Designing a nanobody against a KTSC domain-containing protein

How can a binder hold a surface where greasy side chains lie among charges and polar backbone? This site, on a KTSC domain-containing protein from an unclassified Hydrogenophaga, combines helix, strand and loop. Covering its hydrophobic parts can pay, but polar groups that lose their water need new partners. Every pose and verdict here reflects how a computer model sees the interface, and none comes from an experiment.

Target sequence: MVLDAFACSDVRESSDVSRICYDKAERYMVIQLKTTNYHYCEIDAATVQGLLQASSKRQFFQTRIRGSGSDGPFDCRTHPIPKKYRQ

Starting nanobody: EVQLVESGGGLVQPGGSLRLSCAASGFKLSRYNLAWFRQAPGKEREGVSGIVLGLDLAYYADSVKGRFTISSDNAKNTVYLQMNSLRPEDTAVYYCARAGPSSTRVLIVSGMEYWGKGTLVTVSS

Modelled complex:
């Protein structure tokens, strides 16, 4: 993950979610759960805004963003990773 | 030292507009989350608008959506609140606030670490 090209916000109010990075133009999010980064693709700003304001970011993430894992609504295995972030 | 200084308040007729400014010093604006709150006489301080500057995401209380716009100018280290279509119920002292480190809930009073002294906005005929 290239942090210099990617806007991030650290999170302290959650025991699980420690950092959220989002590129609004590319609709691309990386979320750090404890020490592990996970990425999500074609994710709209409204969903990320909801995550940031949620009283339980873990629960919001699990139900609204991750969903069924590889069958989830923003999984990068079925939604293209922006060219800017491909290795 | 962290300071937040609000300006731009005043008396305005219903339907009018005002632009509030919050000049920040002692920290770089772009690394923090900032918000506007207001408190009318006899009422609790309430969140009006906030911005997660690191992600460029803005938030608005339902009562002001479509009428108020939050913005920032990092070169001037200043946050703005453009208030349009003002109503008498918008009358309040408006406060600029900076959230604590890594606090992303920008409309919640308990999330704020530093407060300005406020600027009075009066909307009256």
């Amino acid at each position: 993950m290239v942090l210099d090209a990617f806007a991030c916000s650290d999170v302290r109010e959650s025991s699980d979610v420690s950092r959220i990075c989002y590129d609004k133009a590319e609709r691309y999010m990386v979320i750090q759960l404890k020490t592990t980064n996970y990425h999500y693709c074609e994710i709209d700003a409204a969903t990320v805004q909801g995550l940031l304001q949620a009283s339980s970011k873990r629960q919001f993430f699990q139900t609204r963003i991750r969903g069924s894992g590889s069958d989830g609504p923003f999984d990068c295995r079925t939604h293209p990773i922006p060219k800017k972030y491909r290795q | 030292e962290v300071q937040l200084v609000e300006s731009g308040g005043g008396l305005v007729q219903p339907g009018g507009s005002l632009r509030l400014s919050c000049a920040a010093s002692g920290f770089k604006l772009s690394r923090y989350n900032l918000a506007w709150f207001r408190q009318a006489p006899g009422k609790e301080r309430e969140g009006v608008s906030g911005i997660v500057l690191g992600l460029d995401l803005a938030y608005y209380a339902d009562s002001v959506k479509g009428r108020f716009t939050i913005s920032s100018d990092n070169a001037k280290n200043t946050v703005y609140l453009q208030m349009n279509s003002l109503r008498p119920e918008d009358t309040a002292v408006y406060y600029c606030a900076r959230a604590g480190p890594s606090s992303t809930r920008v409309l919640i009073v308990s999330g704020m670490e530093y407060w300005g002294k406020g600027t009075l906005v009066t909307v009256s005929s």

Both chains are numbered sequentially, with no antibody numbering scheme. The nanobody meets the target through its CDR2 and CDR3 loops. All substitutions are in the nanobody, and each design is made from and compared with the current lead, initially the starting sequence.

How does S103M compare with the current lead? Prediction: it probably underperforms. S103, in CDR3, only grazes target E13. The longer, greasier methionine leaves the design without a reliable pose, and so faint an original contact does not explain why.

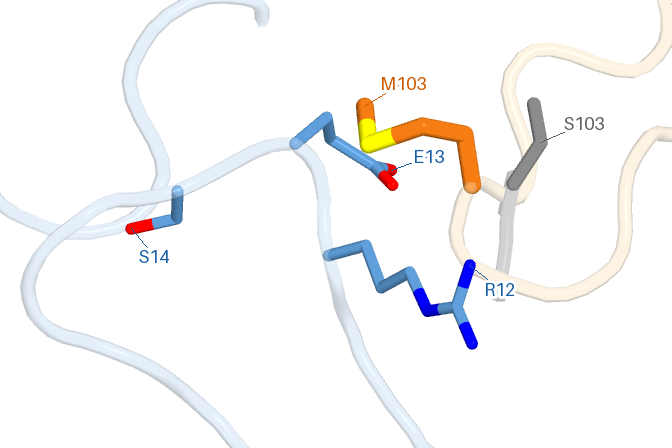
S103M laid onto the earlier pose near target R12, E13 and S14, with the old side chain gray, the new one orange and target residues blue. Dashes in these pictures mark polar contacts in a single prediction; the text follows the consensus of the predictions, so the two can differ.

Would you expect V106I to help the nanobody engage the target? Prediction: no, it should hinder engagement. V106, in CDR3, hydrogen bonds to target Q53 through its backbone. Isoleucine could make the same bond, yet the model cannot settle on a placement. The extra bulk may disturb the loop, though the contacts do not show this.

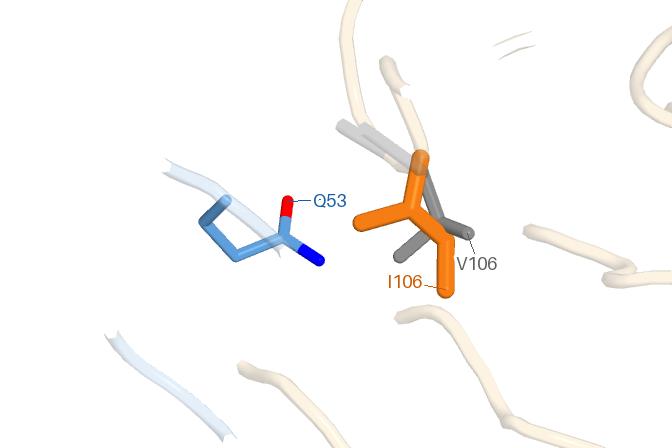
V106I overlaid on the earlier pose beside target Q53.

What is the binding outcome of T104Y? Prediction: greatly impaired binding. In CDR3, T104 hydrogen bonds through its backbone to target E13 and Q53, and through its hydroxyl to target E13, K57 and the backbone of L52, a residue it also rests against. With tyrosine, no dependable pose emerges. Its hydroxyl sits beyond a large ring, presumably too far out to serve the same partners.

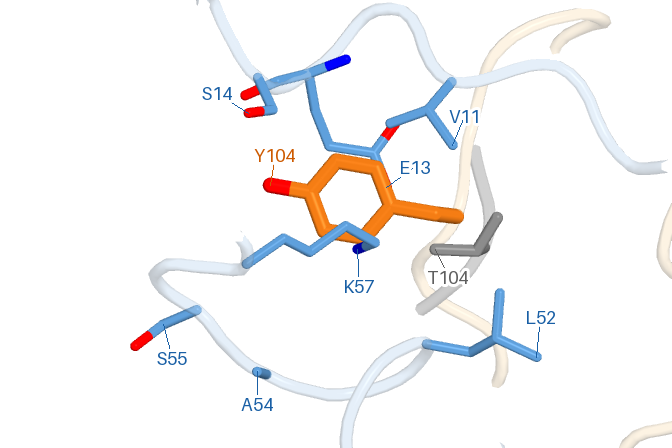
T104Y overlaid on the earlier pose among target E13, L52 and K57.

Do Y59R and R105F together help or hurt? Prediction: they hurt badly. Y59, in CDR2, lies against target Q49 and Q53 and hydrogen bonds to the Q49 backbone. R105, in CDR3, lies against target Q53 and S55 and bonds to the Q53 backbone. The pair leaves the pose uncertain. Phenylalanine cannot supply that side-chain bond and arginine replaces an aromatic ring with a flexible charge, but neither can be blamed alone.

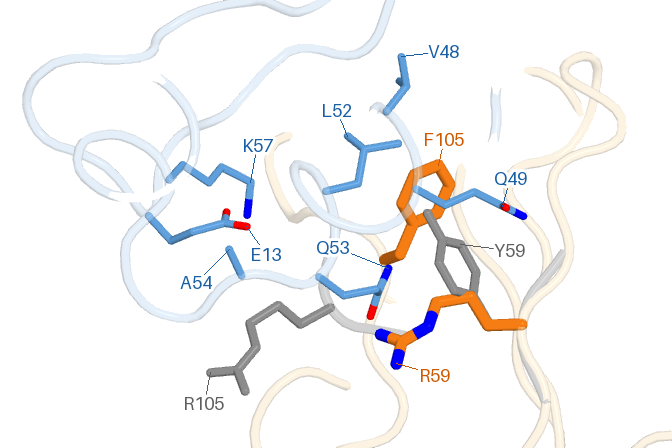
Y59R and R105F overlaid on the earlier pose near target Q49, Q53 and A54.

How does T104V fare against the current lead? Prediction: it probably does worse. Valine nearly matches threonine in shape but has a methyl in place of the hydroxyl that bonds to target E13, K57 and the L52 backbone. The model finds no convincing pose, which suggests that this CDR3 position needs polarity as well as the right size.

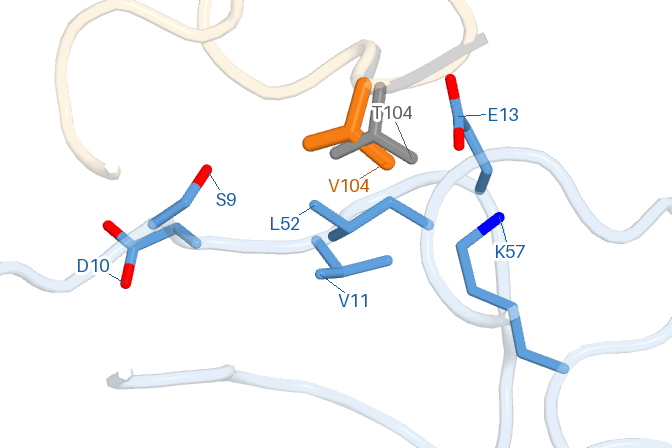
T104V with target E13, L52 and K57.

Should L55Y help engagement? Prediction: no, it should hinder it severely. The nanobody's L55, in CDR2, nestles against target A7, C8, S9, Y22 and L52. Tyrosine yields no reliable placement. A rigid ring with a polar tip plausibly fits this largely hydrophobic patch less well than leucine does.

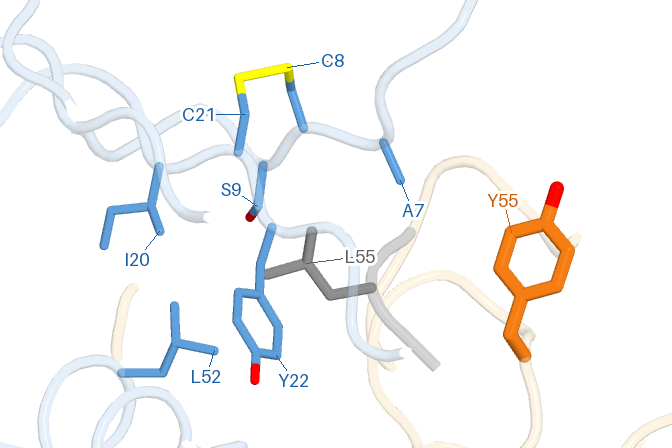
L55Y overlaid on the earlier pose near target A7, C8, S9, Y22 and L52.

How would you characterise binding after L57Y? Prediction: strongly impaired. The nanobody's L57, in CDR2, leans on Q49 in the target's helix. With tyrosine there, the pose is unresolved. The ring may be awkward beside the helix, but this modest contact says little about so large a loss.

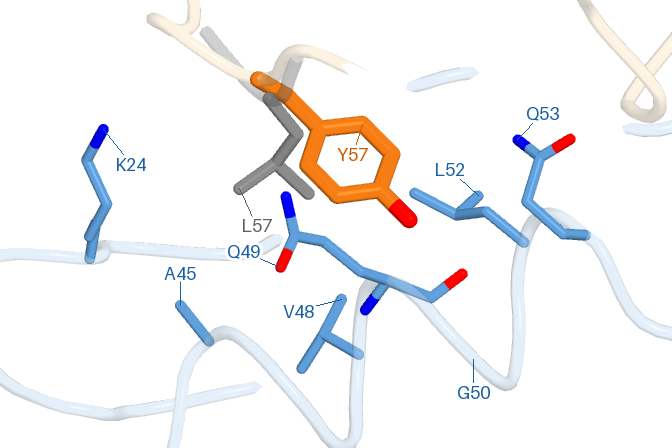
L57Y overlaid on the earlier pose near target K24, V48 and Q49.

Does L55V help or hurt? Prediction: it hurts a great deal. Valine keeps this CDR2 position hydrophobic, yet gives no trustworthy pose. It is shorter than leucine and branches closer to the backbone, so it probably cannot span the patch from target A7 to Y22 and L52.

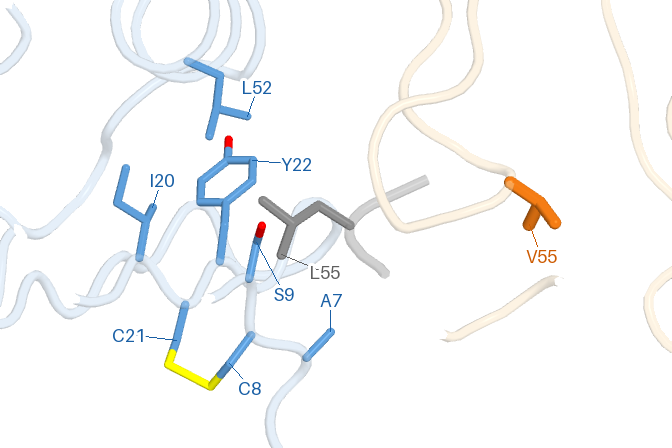
L55V overlaid on the earlier pose near target A7, Y22 and L52.

Where does L55P stand against the current lead? Prediction: probably far below it. Proline gives up leucine's reach toward target Y22 and L52, removes a backbone NH and constrains CDR2. Any of these could account for the model's failure to place the nanobody with confidence.

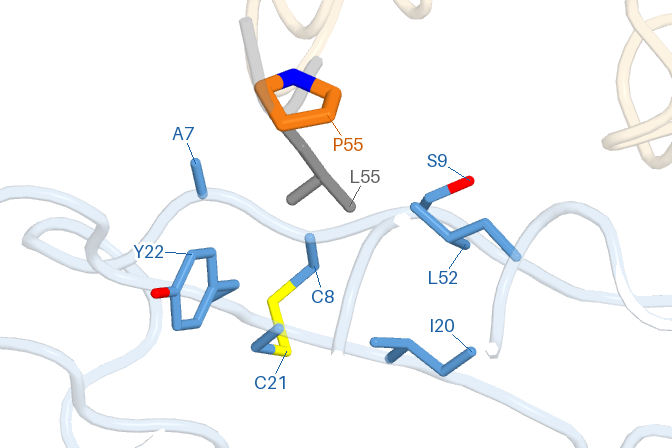
L55P overlaid on the earlier pose near target C8, Y22 and L52.

Would you expect S103Y with T104Y to aid engagement? Prediction: no, it should suffer greatly. Adjacent rings replace the serine that brushes target E13 and the threonine that bonds to target E13, K57 and L52, and no clear pose results. T104Y is already very damaging alone, so this design reveals little about S103Y. The starting sequence remains the current lead.

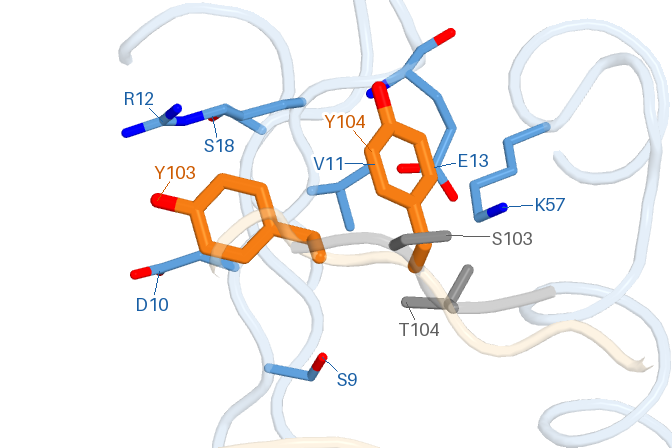
S103Y and T104Y overlaid on the earlier pose near target R12, E13 and K57.

What does V52W do to binding? Prediction: it improves it. V52, in CDR2, scarcely reaches target S9 and Q53, whereas tryptophan lies against Q49, L52 and Q53 on the target's helix. Its broad ring seems to fill space that valine leaves open. Nearby, the nanobody's L57 shifts from target Q49 to Y22, Y59 loses its bond to the target Q49 backbone, and T104 loses its backbone bond to target Q53. The added packing apparently outweighs these losses, and V52W joins the current lead.

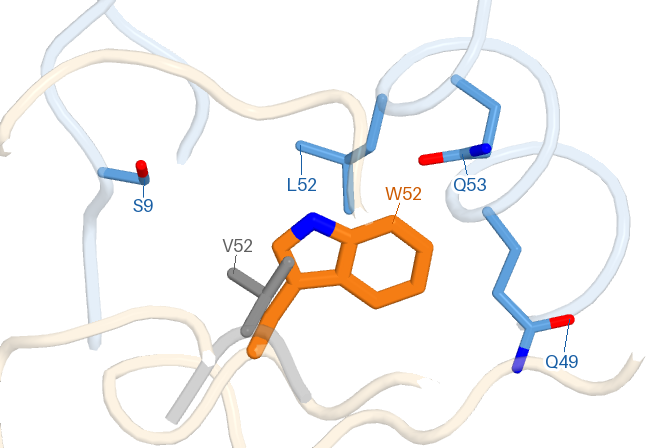
V52W with target S9, Q49, L52 and Q53.

Is S102G a help or a hindrance? Prediction: it helps. In the current lead, CDR3's S102 simply rests against target R12. Glycine restores a backbone-to-backbone hydrogen bond with R12 that the starting design has, although the nanobody's W52 stops packing against target Q53. Glycine's flexibility may let the two backbones align more easily. S102G is carried forward alongside V52W.

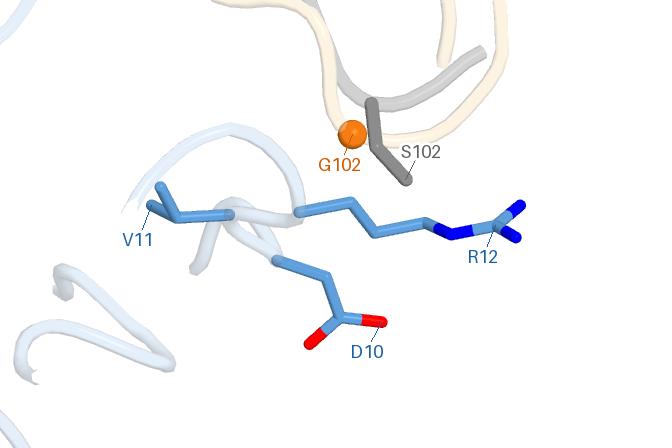
S102G with target D10, V11 and R12.

How do L57A and T104V together compare with the current lead? Prediction: they probably fall far short. The nanobody's L57 now packs against target Y22, while T104 still bonds to target E13, K57 and the L52 backbone. Alanine shortens the first side chain, valine removes the second's hydroxyl, and the pose becomes uncertain. T104V hurts on its own in the starting design, but the share due to L57A is unknown.

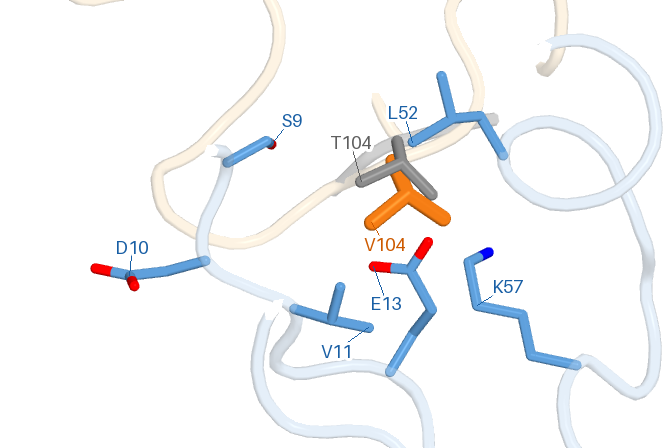
T104V overlaid on the earlier pose near target E13, L52 and K57.

Is L55G likely to help the nanobody engage? Prediction: no, it should be a major hindrance. Glycine removes the CDR2 side chain that covers target A7, C8, S9 and L52, and no credible pose remains. With larger and smaller replacements both faring poorly, leucine's particular shape appears to matter.

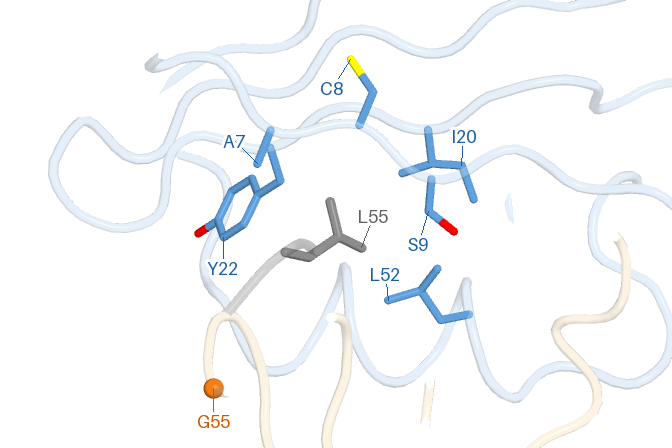
L55G overlaid on the earlier pose near target A7, C8, S9 and L52.

What binding outcome follows from G54K with S103M? Prediction: improved binding. G54, in CDR2, hardly touches target A7 and C8, while lysine reaches out to hydrogen bond with the C8 backbone. In CDR3, M103 packs against target E13 where serine made a backbone bond, and the nanobody's R105 gains a backbone bond to E13. S103M alone hurts the starting design, so the lysine may drive the gain, or methionine may suit the altered lead. No design separates these possibilities, and both substitutions are kept.

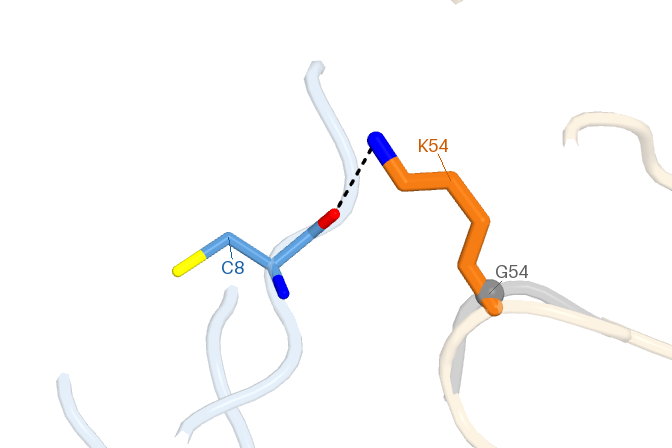
G54K with target C8.

Do L55V and L107V together help or hurt? Prediction: they hurt considerably. The nanobody's L55 covers target A7, C8, S9 and L52, and L107, in CDR3, lies against target Q53. Shortening both leaves the model unsure of the pose. The earlier result for L55V could explain this by itself, so the effect of L107V stays open.

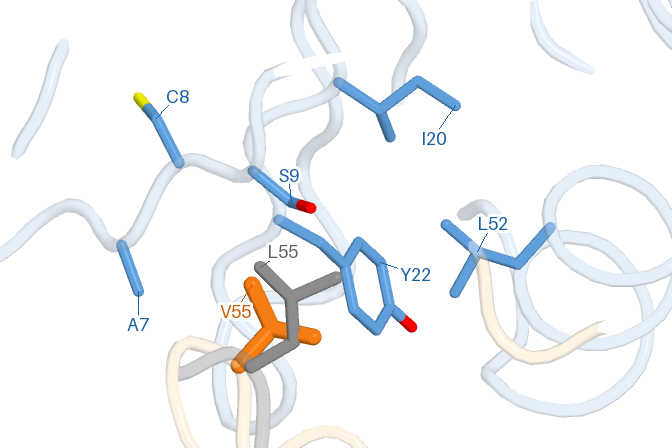
L55V overlaid on the earlier pose near target A7, C8, S9 and L52.

The best design overall carries V52W, G54K, S102G and S103M. It is predicted to bind far better than the start, and its interface is modelled with confidence.

Final nanobody: EVQLVESGGGLVQPGGSLRLSCAASGFKLSRYNLAWFRQAPGKEREGVSGIWLKLDLAYYADSVKGRFTISSDNAKNTVYLQMNSLRPEDTAVYYCARAGPGMTRVLIVSGMEYWGKGTLVTVSS

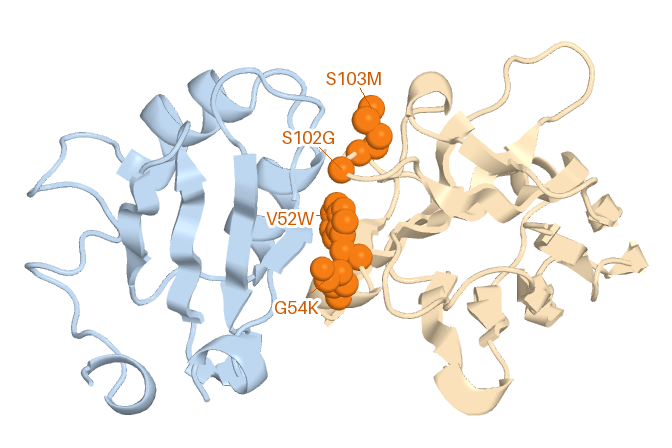
The whole final complex, with the target pale blue, the nanobody pale orange and the side chains that differ from the start as orange spheres.

What does this target want from a binder? In CDR2, the predictions favor leucine at 55 against target A7, C8, S9 and L52, and a broad tryptophan at 52 against target Q49 and L52. The nanobody's L57 and Y59 extend this packing to target Y22, K24, V48, Q49 and Q53, while the backbone of A58 bonds to target Q49. Lysine at 54 offers a hydrogen bond to the target C8 backbone, though its benefit appears only together with M103.

In CDR3, the predictions favor glycine at 102 for backbone pairing with target R12, and threonine at 104, whose small polar side chain links target E13, K57 and the L52 backbone. The nanobody's R105, V106 and L107 gather around target Q53. The predictions argue against replacing the nanobody's L55, enlarging T104 or removing its hydroxyl, putting tyrosine at 57 or isoleucine at 106, and combining Y59R with R105F. The modelled gains come from keeping these anchors and adjusting the lightly engaged positions beside them.